A protein surface that mixes aromatic rings with charged side chains sets a binder two competing tasks: to cover the nonpolar patches, and to leave each polar group with either a partner or access to water. The site considered here, on a DUF2239 domain-containing protein from Alphaproteobacteria, is such a surface, built mostly of helices with some strand and loop. All structures are computed, and each change in binding reflects how a predictive model rates that variant's interface, not a measurement.

The target sequence is: MTTPISGTLTAFAGTRRLASGPAAEVAIALSRYGGDAPILIWRDSTGHEMDLDLRGSEADIRARYAPPSRGRGRPKLGVTPREVTLLPRHWDWLASQRGGASAALRRLVDEARKAEARGDSLPRQRIDAAWQFMTSMAGDLPGFEEASRKLYANDLRGAEALMQEWPKDVVTHIWTLLDYRADG

The starting design, a 70-residue minibinder, is: MKKSKEELKKELEEALEELKREMREYFKNVPSLEDFEKEPPEPPDEDWLEDPEIWKLYNRVARLWFKVRR

Computed backbone of the complex, before any changes:
């Protein structure tokens, strides 16, 4: 069973952005691309790289990536233990929460799932997505390491100053992922 | 001038071993090379921002991971 592709994808040919949007629209835009530049496709919500199947007609592509129409079955109740490793301060904080660490983790995961379903993203999720994207697309460019530090330190203006000579479409997409309005 | 995928994997292995050595005071469970080949790198922990050398090493590992995938 294939996992549905939801949310916004963005395709790059080299350092130039080709398309952003639902999977079907991006796949169609890619099927029409006639150049030789390397193609990379990004899931905007996570910054993770992914692939699309471009075989067939545009109708085939639209059918392949149409949003699923589904009725949701009733979720199973109960918990399944799994081992996870966190830093000591993470365990301390979780243990201090109402219901203890396991209950706190379930609430955090449920809230993240609900936010994702609403199309919301947390500010940290946006920074993480940008870091994933820029590490791949700008990781060898001058200033990358310091720019990435400044993003996580919430110094967006300082990061912007370090990106001035980076490819324009790459920088623009970093700001799009961050929901940041650079003055201009 | 372009490095082969095998050369990039060797560099990633070396960078990961250096990261593991530098980070054993911070992590008890550092991901294996096999884990990195299967999943994208996790974003760094904010506490690492205070250690520029760890930050540099982690970003180098992440950059190499992306190059190996290509």
């Amino acid at each position: 069973m294939t996992t549905p592709i939801s949310g916004t994808l963005t395709a790059f040919a080299g350092t130039r952005r080709l398309a952003s949007g639902p999977a079907a629209e991006v796949a169609i835009a890619l099927s029409r691309y006639g150049g030789d530049a390397p193609i990379l496709i990004w899931r905007d919500s996570t910054g993770h790289e992914m692939d699309l199947d471009l075989r067939g007609s545009e109708a085939d592509i639209r059918a392949r990536y149409a949003p699923p129409s589904r009725g949701r079955g009733r979720p199973k109740l109960g918990v399944t233990p799994r081992e996870v490793t966190l830093l000591p301060r993470h365990w301390d904080w979780l243990a201090s929460q109402r219901g203890g660490a396991s209950a706190a983790l379930r609430r955090l995961v449920d809230e993240a799932r609900k936010a994702e379903a609403r199309g919301d993203s947390l500010p940290r999720q946006r920074i993480d997505a940008a870091w994933q994207f820029m590490t791949s697309m700008a990781g060898d460019l001058p200033g990358f390491e310091e720019a990435s530090r400044k993003l996580y330190a919430n110094d967006l203006r300082g990061a912007e100053a370090l990106m001035q000579e980076w490819p324009k479409d790459v920088v623009t997409h970093i700001w799009t992922l961050l929901d940041y309005r650079a003055d201009g | 001038m372009k490095k082969s995928k095998e050369e990039l994997k060797k560099e990633l292995e070396e960078a990961l071993e250096e990261l593991k050595r530098e980070m054993r005071e911070y992590f008890k469970n550092v991901p294996s090379l096999e884990d990195f080949e299967k999943e994208p790198p996790e974003p760094p922990d904010e506490d690492w921002l205070e250690d520029p050398e760890i930050w540099k090493l982690y970003n180098r590992v992440a950059r190499l991971w992306f190059k190996v995938r290509r």

In the starting model, the binder's loop from Pro40 to Leu49 runs past target Arg124, Trp131 and Tyr152. Its third helix brings Tyr58, Asn59 and Ala62 to target Trp131, and Phe66 to Thr135 and Ser136. Mutations are always in the binder, and each mutant is compared with the template, the best design up to that point.

The first mutant has tyrosine in place of Arg69, near the end of the third helix, and is predicted to be tolerated. The arginine only grazes target Glu49, and the tyrosine finds no lasting partner, so this position seems to contribute little. The template is unchanged.

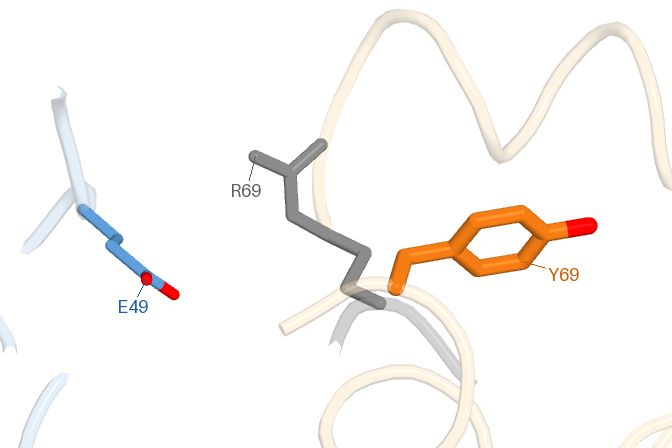
Tyrosine in place of Arg69, with target Glu49; in all close-ups the old side chain is gray, the new one orange and the target's residues blue. Each close-up shows one of several predicted models, with close polar atoms joined by dashes; some don't hold up in repeat predictions, and the text doesn't count them.

With leucine in place of Phe27, aspartate in place of Asn59 and valine in place of Arg70, predicted binding is weaker. The mutant cannot be placed on the target with confidence, so only the old contacts offer clues. Binder Phe27 has no stable ones, but Asn59 hydrogen-bonds to target Trp131 beside Phe144, and Arg70 to target Ser136. A negative charge among aromatic rings could be costly, as could valine's inability to form side-chain hydrogen bonds.

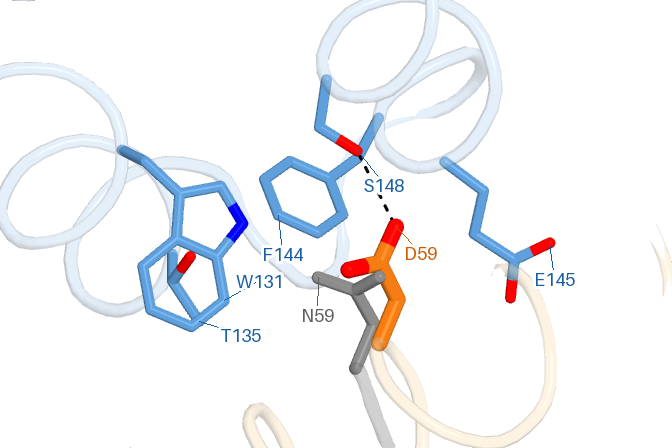
Aspartate in place of Asn59, with target Trp131, Phe144 and Glu145.

Leucine in place of Ala62 is predicted to impair binding, and again no reliable complex emerges. The alanine's methyl group rests against target Trp131, and there may be no room for a larger side chain.

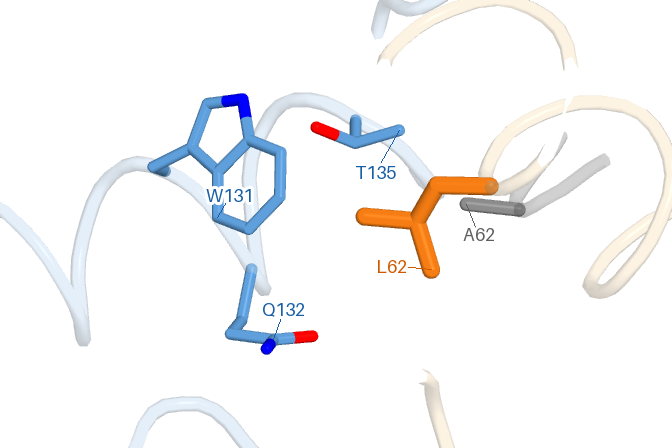
Leucine in place of Ala62, with target Trp131, Gln132 and Thr135.

Isoleucine in place of Ala62 is also predicted to be damaging, with the binder's placement uncertain. That two differently branched side chains fare alike suggests a problem of volume. The starting design remains the template.

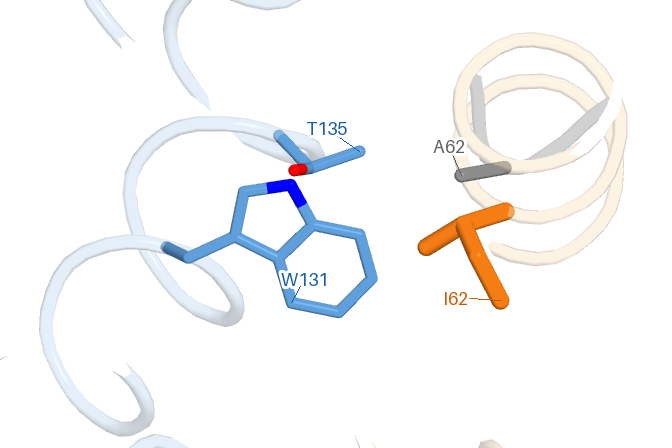
Isoleucine in place of Ala62, with target Trp131 and Thr135.

With glycine in place of Pro43, the modelled interaction gets stronger. The proline lies against target Asp128 and Trp131, whereas the glycine makes a backbone hydrogen bond to target Arg124. Binder Leu49 also reaches target Ala153, although binder Asp45 loses its salt bridge to Arg89. Removing the rigid ring plausibly lets the loop settle differently, and this mutant becomes the template.

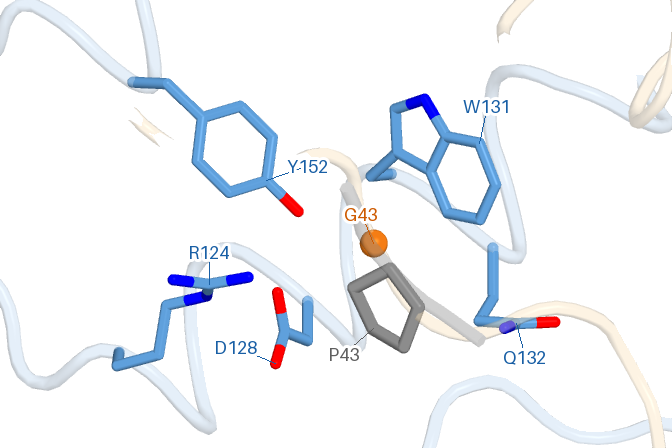
Glycine in place of Pro43, with target Arg124, Asp128 and Trp131.

Serine in place of Pro41, together with phenylalanine in place of Asn59, is predicted to diminish binding. No dependable model of the complex results. In the template both residues touch target Trp131, the proline through its ring and the asparagine through a hydrogen bond. Either a slacker loop or an overcrowded position 59 could be responsible.

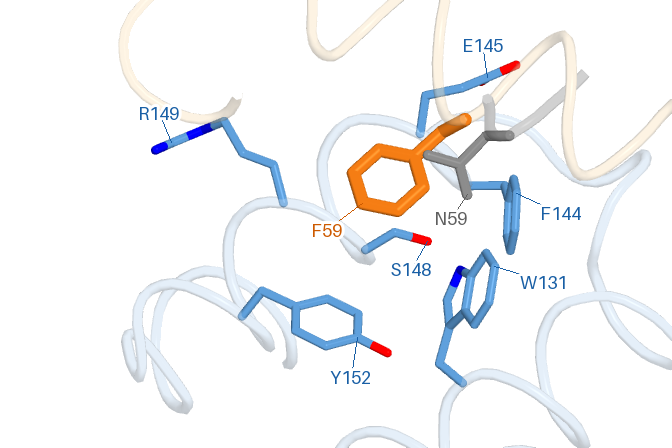
Phenylalanine in place of Asn59, with target Trp131, Phe144 and Ser148.

Tryptophan in place of Arg63 and tyrosine in place of Phe66 are together predicted to boost binding. The arginine's salt bridge to target Glu145 and its contact with Phe144 disappear, and the indole lies over the target loop at Gly139 and Asp140, where glycine leaves the backbone accessible to a flat ring. The tyrosine stays against target Thr135 and Ser136, reaches Trp42 and Glu49, and hydrogen-bonds to Gln132. Elsewhere, binder Asn59 gains a hydrogen bond to Ser148, and binder Lys67 loses its salt bridge to Asp140. Broader coverage appears to outweigh the lost charge pairs, and both mutations enter the template.

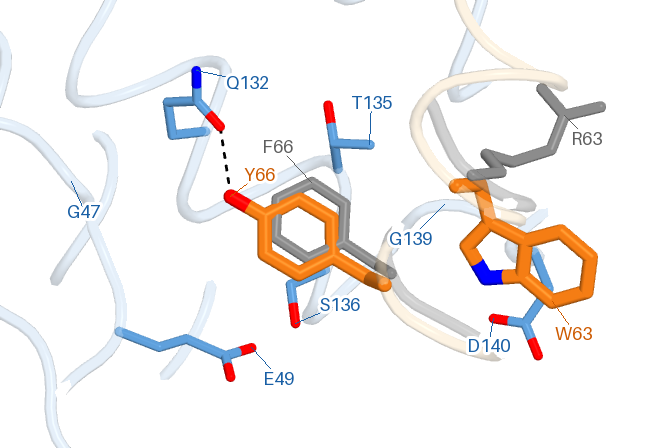
Tyrosine in place of Phe66 and tryptophan in place of Arg63, with target Gln132, Thr135, Ser136, Gly139 and Asp140.

Predicted binding is weaker with phenylalanine in place of Tyr66 and tyrosine in place of Arg70. Without its hydroxyl, residue 66 loses the hydrogen bond to target Gln132, and it no longer touches Glu49. At position 70, a salt bridge to target Glu49 gives way to a neutral hydrogen bond, and the bond to Ser136 vanishes. Either loss might explain the result, and the template stands.

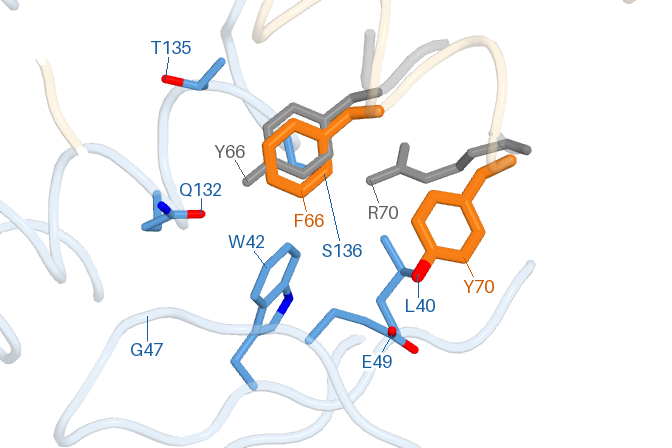
Phenylalanine in place of Tyr66 and tyrosine in place of Arg70, with target Glu49, Gln132 and Ser136.

A mutant with aspartate in place of Pro31, leucine in place of Glu46 and methionine in place of Asn59 is predicted to be advantageous. Residue 31, in the second helix, stays clear of the target. Residue 46 trades a salt bridge with target Arg124 for nonpolar contact with Tyr152. The methionine gives up hydrogen bonds to target Trp131 and Ser148 but fits along Trp131, Phe144 and Glu145, as a flexible, nonpolar chain can. Binder Asp47 also pairs with Arg89, while binder Trp55 loses a hydrogen bond to Ser148. Better coverage of the target's aromatic rings is a plausible cause, and all three mutations are carried forward.

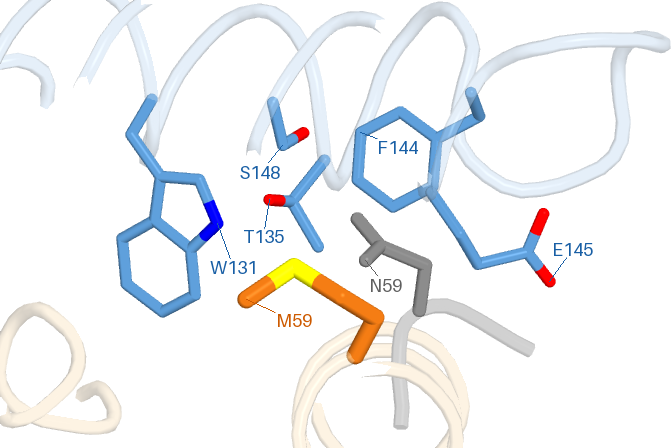
Methionine in place of Asn59, with target Trp131, Phe144, Glu145 and Ser148.

Arginine in place of Leu49, with histidine in place of both Tyr58 and Arg70, is predicted to impair binding. The leucine covers target Arg149, Tyr152 and Ala153; its replacement hydrogen-bonds to the first two but leaves Ala153 and brings like charges together. Binder His58 still meets Trp131, with a smaller, more polar ring. Binder His70 keeps only a hydrogen bond in exchange for the Glu49 salt bridge, and loses Ser136. The causes cannot be separated, and none of these mutations is kept.

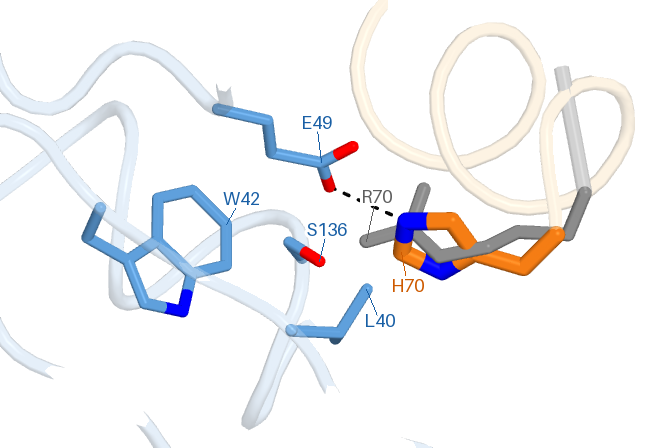
Histidine in place of Arg70, with target Leu40, Glu49 and Ser136.

Serine in place of Ala62 leaves predicted binding essentially unchanged. It touches target Trp131 as alanine does, and added contacts from binder Pro41 to Trp131 and binder Trp63 to Thr135 bring no evident benefit. Small size seems to matter more here than polarity. The template retains alanine.

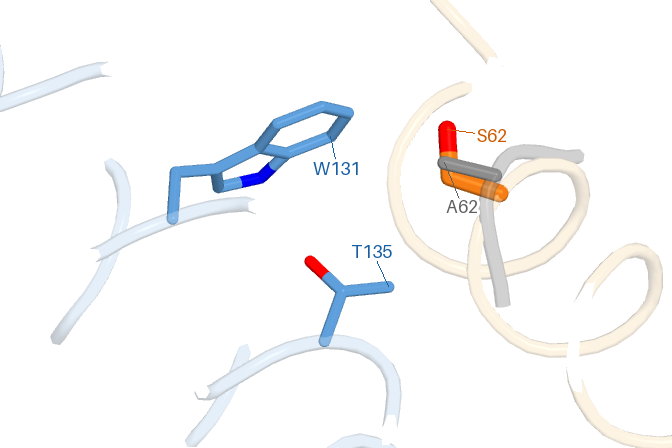
Serine in place of Ala62, with target Trp131 and Thr135.

The combination of serine in place of Asp45 and histidine in place of Asp51, both in the binder's loop, is predicted to improve binding. Neither new residue holds a steady contact. Binder residues 45 and 47 both lose salt bridges to target Arg89, and binder Tyr26 leaves target Leu87, while binder Pro41 comes against Trp131. The loop may sit better once released from Arg89, but the contacts do not clearly explain the gain. This mutant becomes the template.

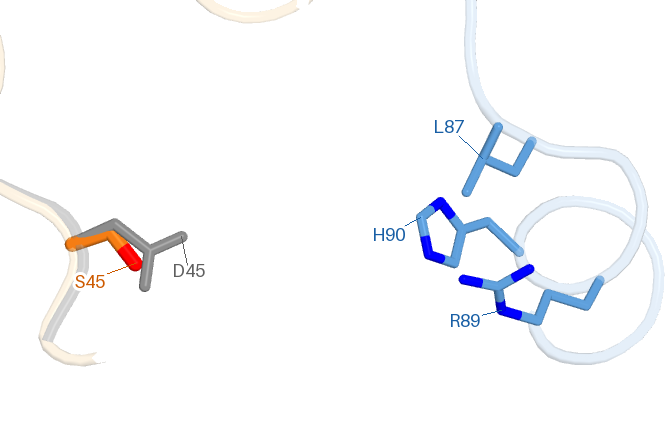
Serine in place of Asp45, with target Leu87, Arg89 and His90.

With glycine in place of Pro41 and glutamine in place of Met59, the modelled interaction gets much weaker. The glycine preserves the backbone hydrogen bond to target Gln132 but not the contact with Trp131. Binder Pro40 also parts from His48, and binder Tyr66 from Glu49. The glutamine keeps methionine's neighbours and adds hydrogen bonds to target Trp131 and Ser148, yet these do not rescue the mutant. A loosened loop, a more polar residue 59, or both may be at fault.

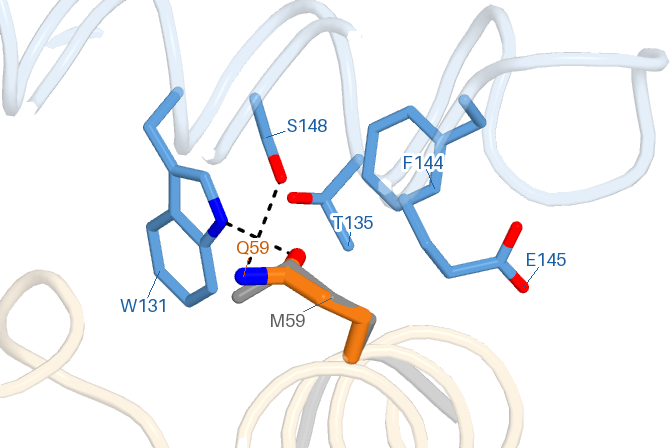
Glutamine in place of Met59, with target Trp131, Phe144 and Ser148.

Isoleucine in place of Pro44 and methionine in place of Trp63 are predicted to diminish binding sharply. The isoleucine reproduces the proline's contacts with target Arg124, Trp131 and Tyr152. The methionine touches target Gly139 but not Asp140, which regains its salt bridge with binder Lys67. Such modest changes hardly account for so large an effect, though proline's rigidity or the indole's breadth may matter. The template is retained.

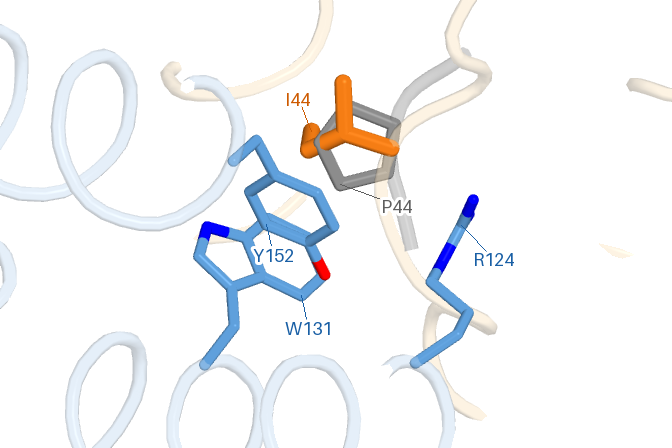
Isoleucine in place of Pro44, with target Arg124, Trp131 and Tyr152.

Tyrosine in place of Lys56, paired with glutamine in place of Arg70, is predicted to be tolerated. The tyrosine keeps the lysine's contact with target Glu145 and adds a hydrogen bond to Glu146. The glutamine cannot form a salt bridge but still hydrogen-bonds to both Glu49 and Ser136, while binder Pro41 slips off Trp131. Linking those two target residues may matter more than charge, unless the mutations offset each other. Neither is adopted.

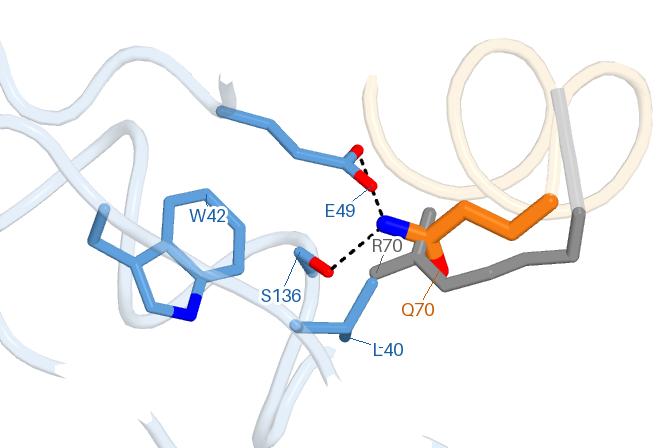
Glutamine in place of Arg70, with target Leu40, Glu49 and Ser136.

With lysine in place of Ala62, predicted binding is far weaker. The lysine still touches target Trp131, but binder Pro40 loses His48, and binder Pro41 loses both Trp131 and Gln132. The long, charged chain probably pushes the binder's loop away, consistent with the limited space inferred from leucine and isoleucine.

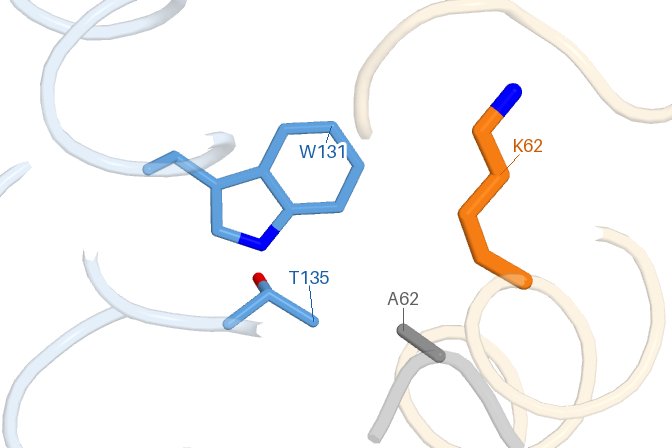
Lysine in place of Ala62, with target Trp131 and Thr135.

The best design overall is therefore the template that acquired Ser45 and His51, which also carries Asp31, Gly43, Leu46, Met59, Trp63 and Tyr66. Its interface is modelled with confidence, and its predicted binding is far stronger than that of the starting design.

Its sequence is: MKKSKEELKKELEEALEELKREMREYFKNVDSLEDFEKEPPEGPSLDWLEHPEIWKLYMRVAWLWYKVRR

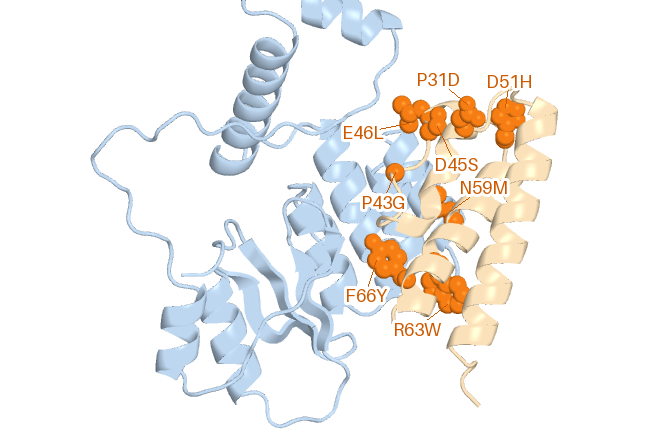
The whole final complex, with the target pale blue, the binder pale orange and the side chains that differ from the start as orange spheres.

The predictions favor a binder that encloses target Trp131 with closely fitting, largely nonpolar residues: prolines at 41 and 44, tyrosine at 58, methionine at 59, and a side chain no bigger than alanine or serine at 62. Glycine suits the intervening position 43. The patch around target Tyr152 is covered by binder Leu46, Leu49 and Trp55. Further along, the favored arrangement has a broad ring at 63 over target Gly139 and Asp140, a tyrosine at 66 that hydrogen-bonds to Gln132, and a long polar side chain at 70 that reaches both Glu49 and Ser136. Only the preferences at 43 and 62 rest on single mutations; the others are inferred from combinations and contacts.

The predictions argue most clearly against bulk at 62, and more tentatively against replacing Pro41 or Pro44 or putting aspartate, glutamine or phenylalanine at 59. They give little reason to preserve peripheral salt bridges, such as those to target Arg89, or to add hydrogen bonds at the expense of a close fit against the target's aromatic rings.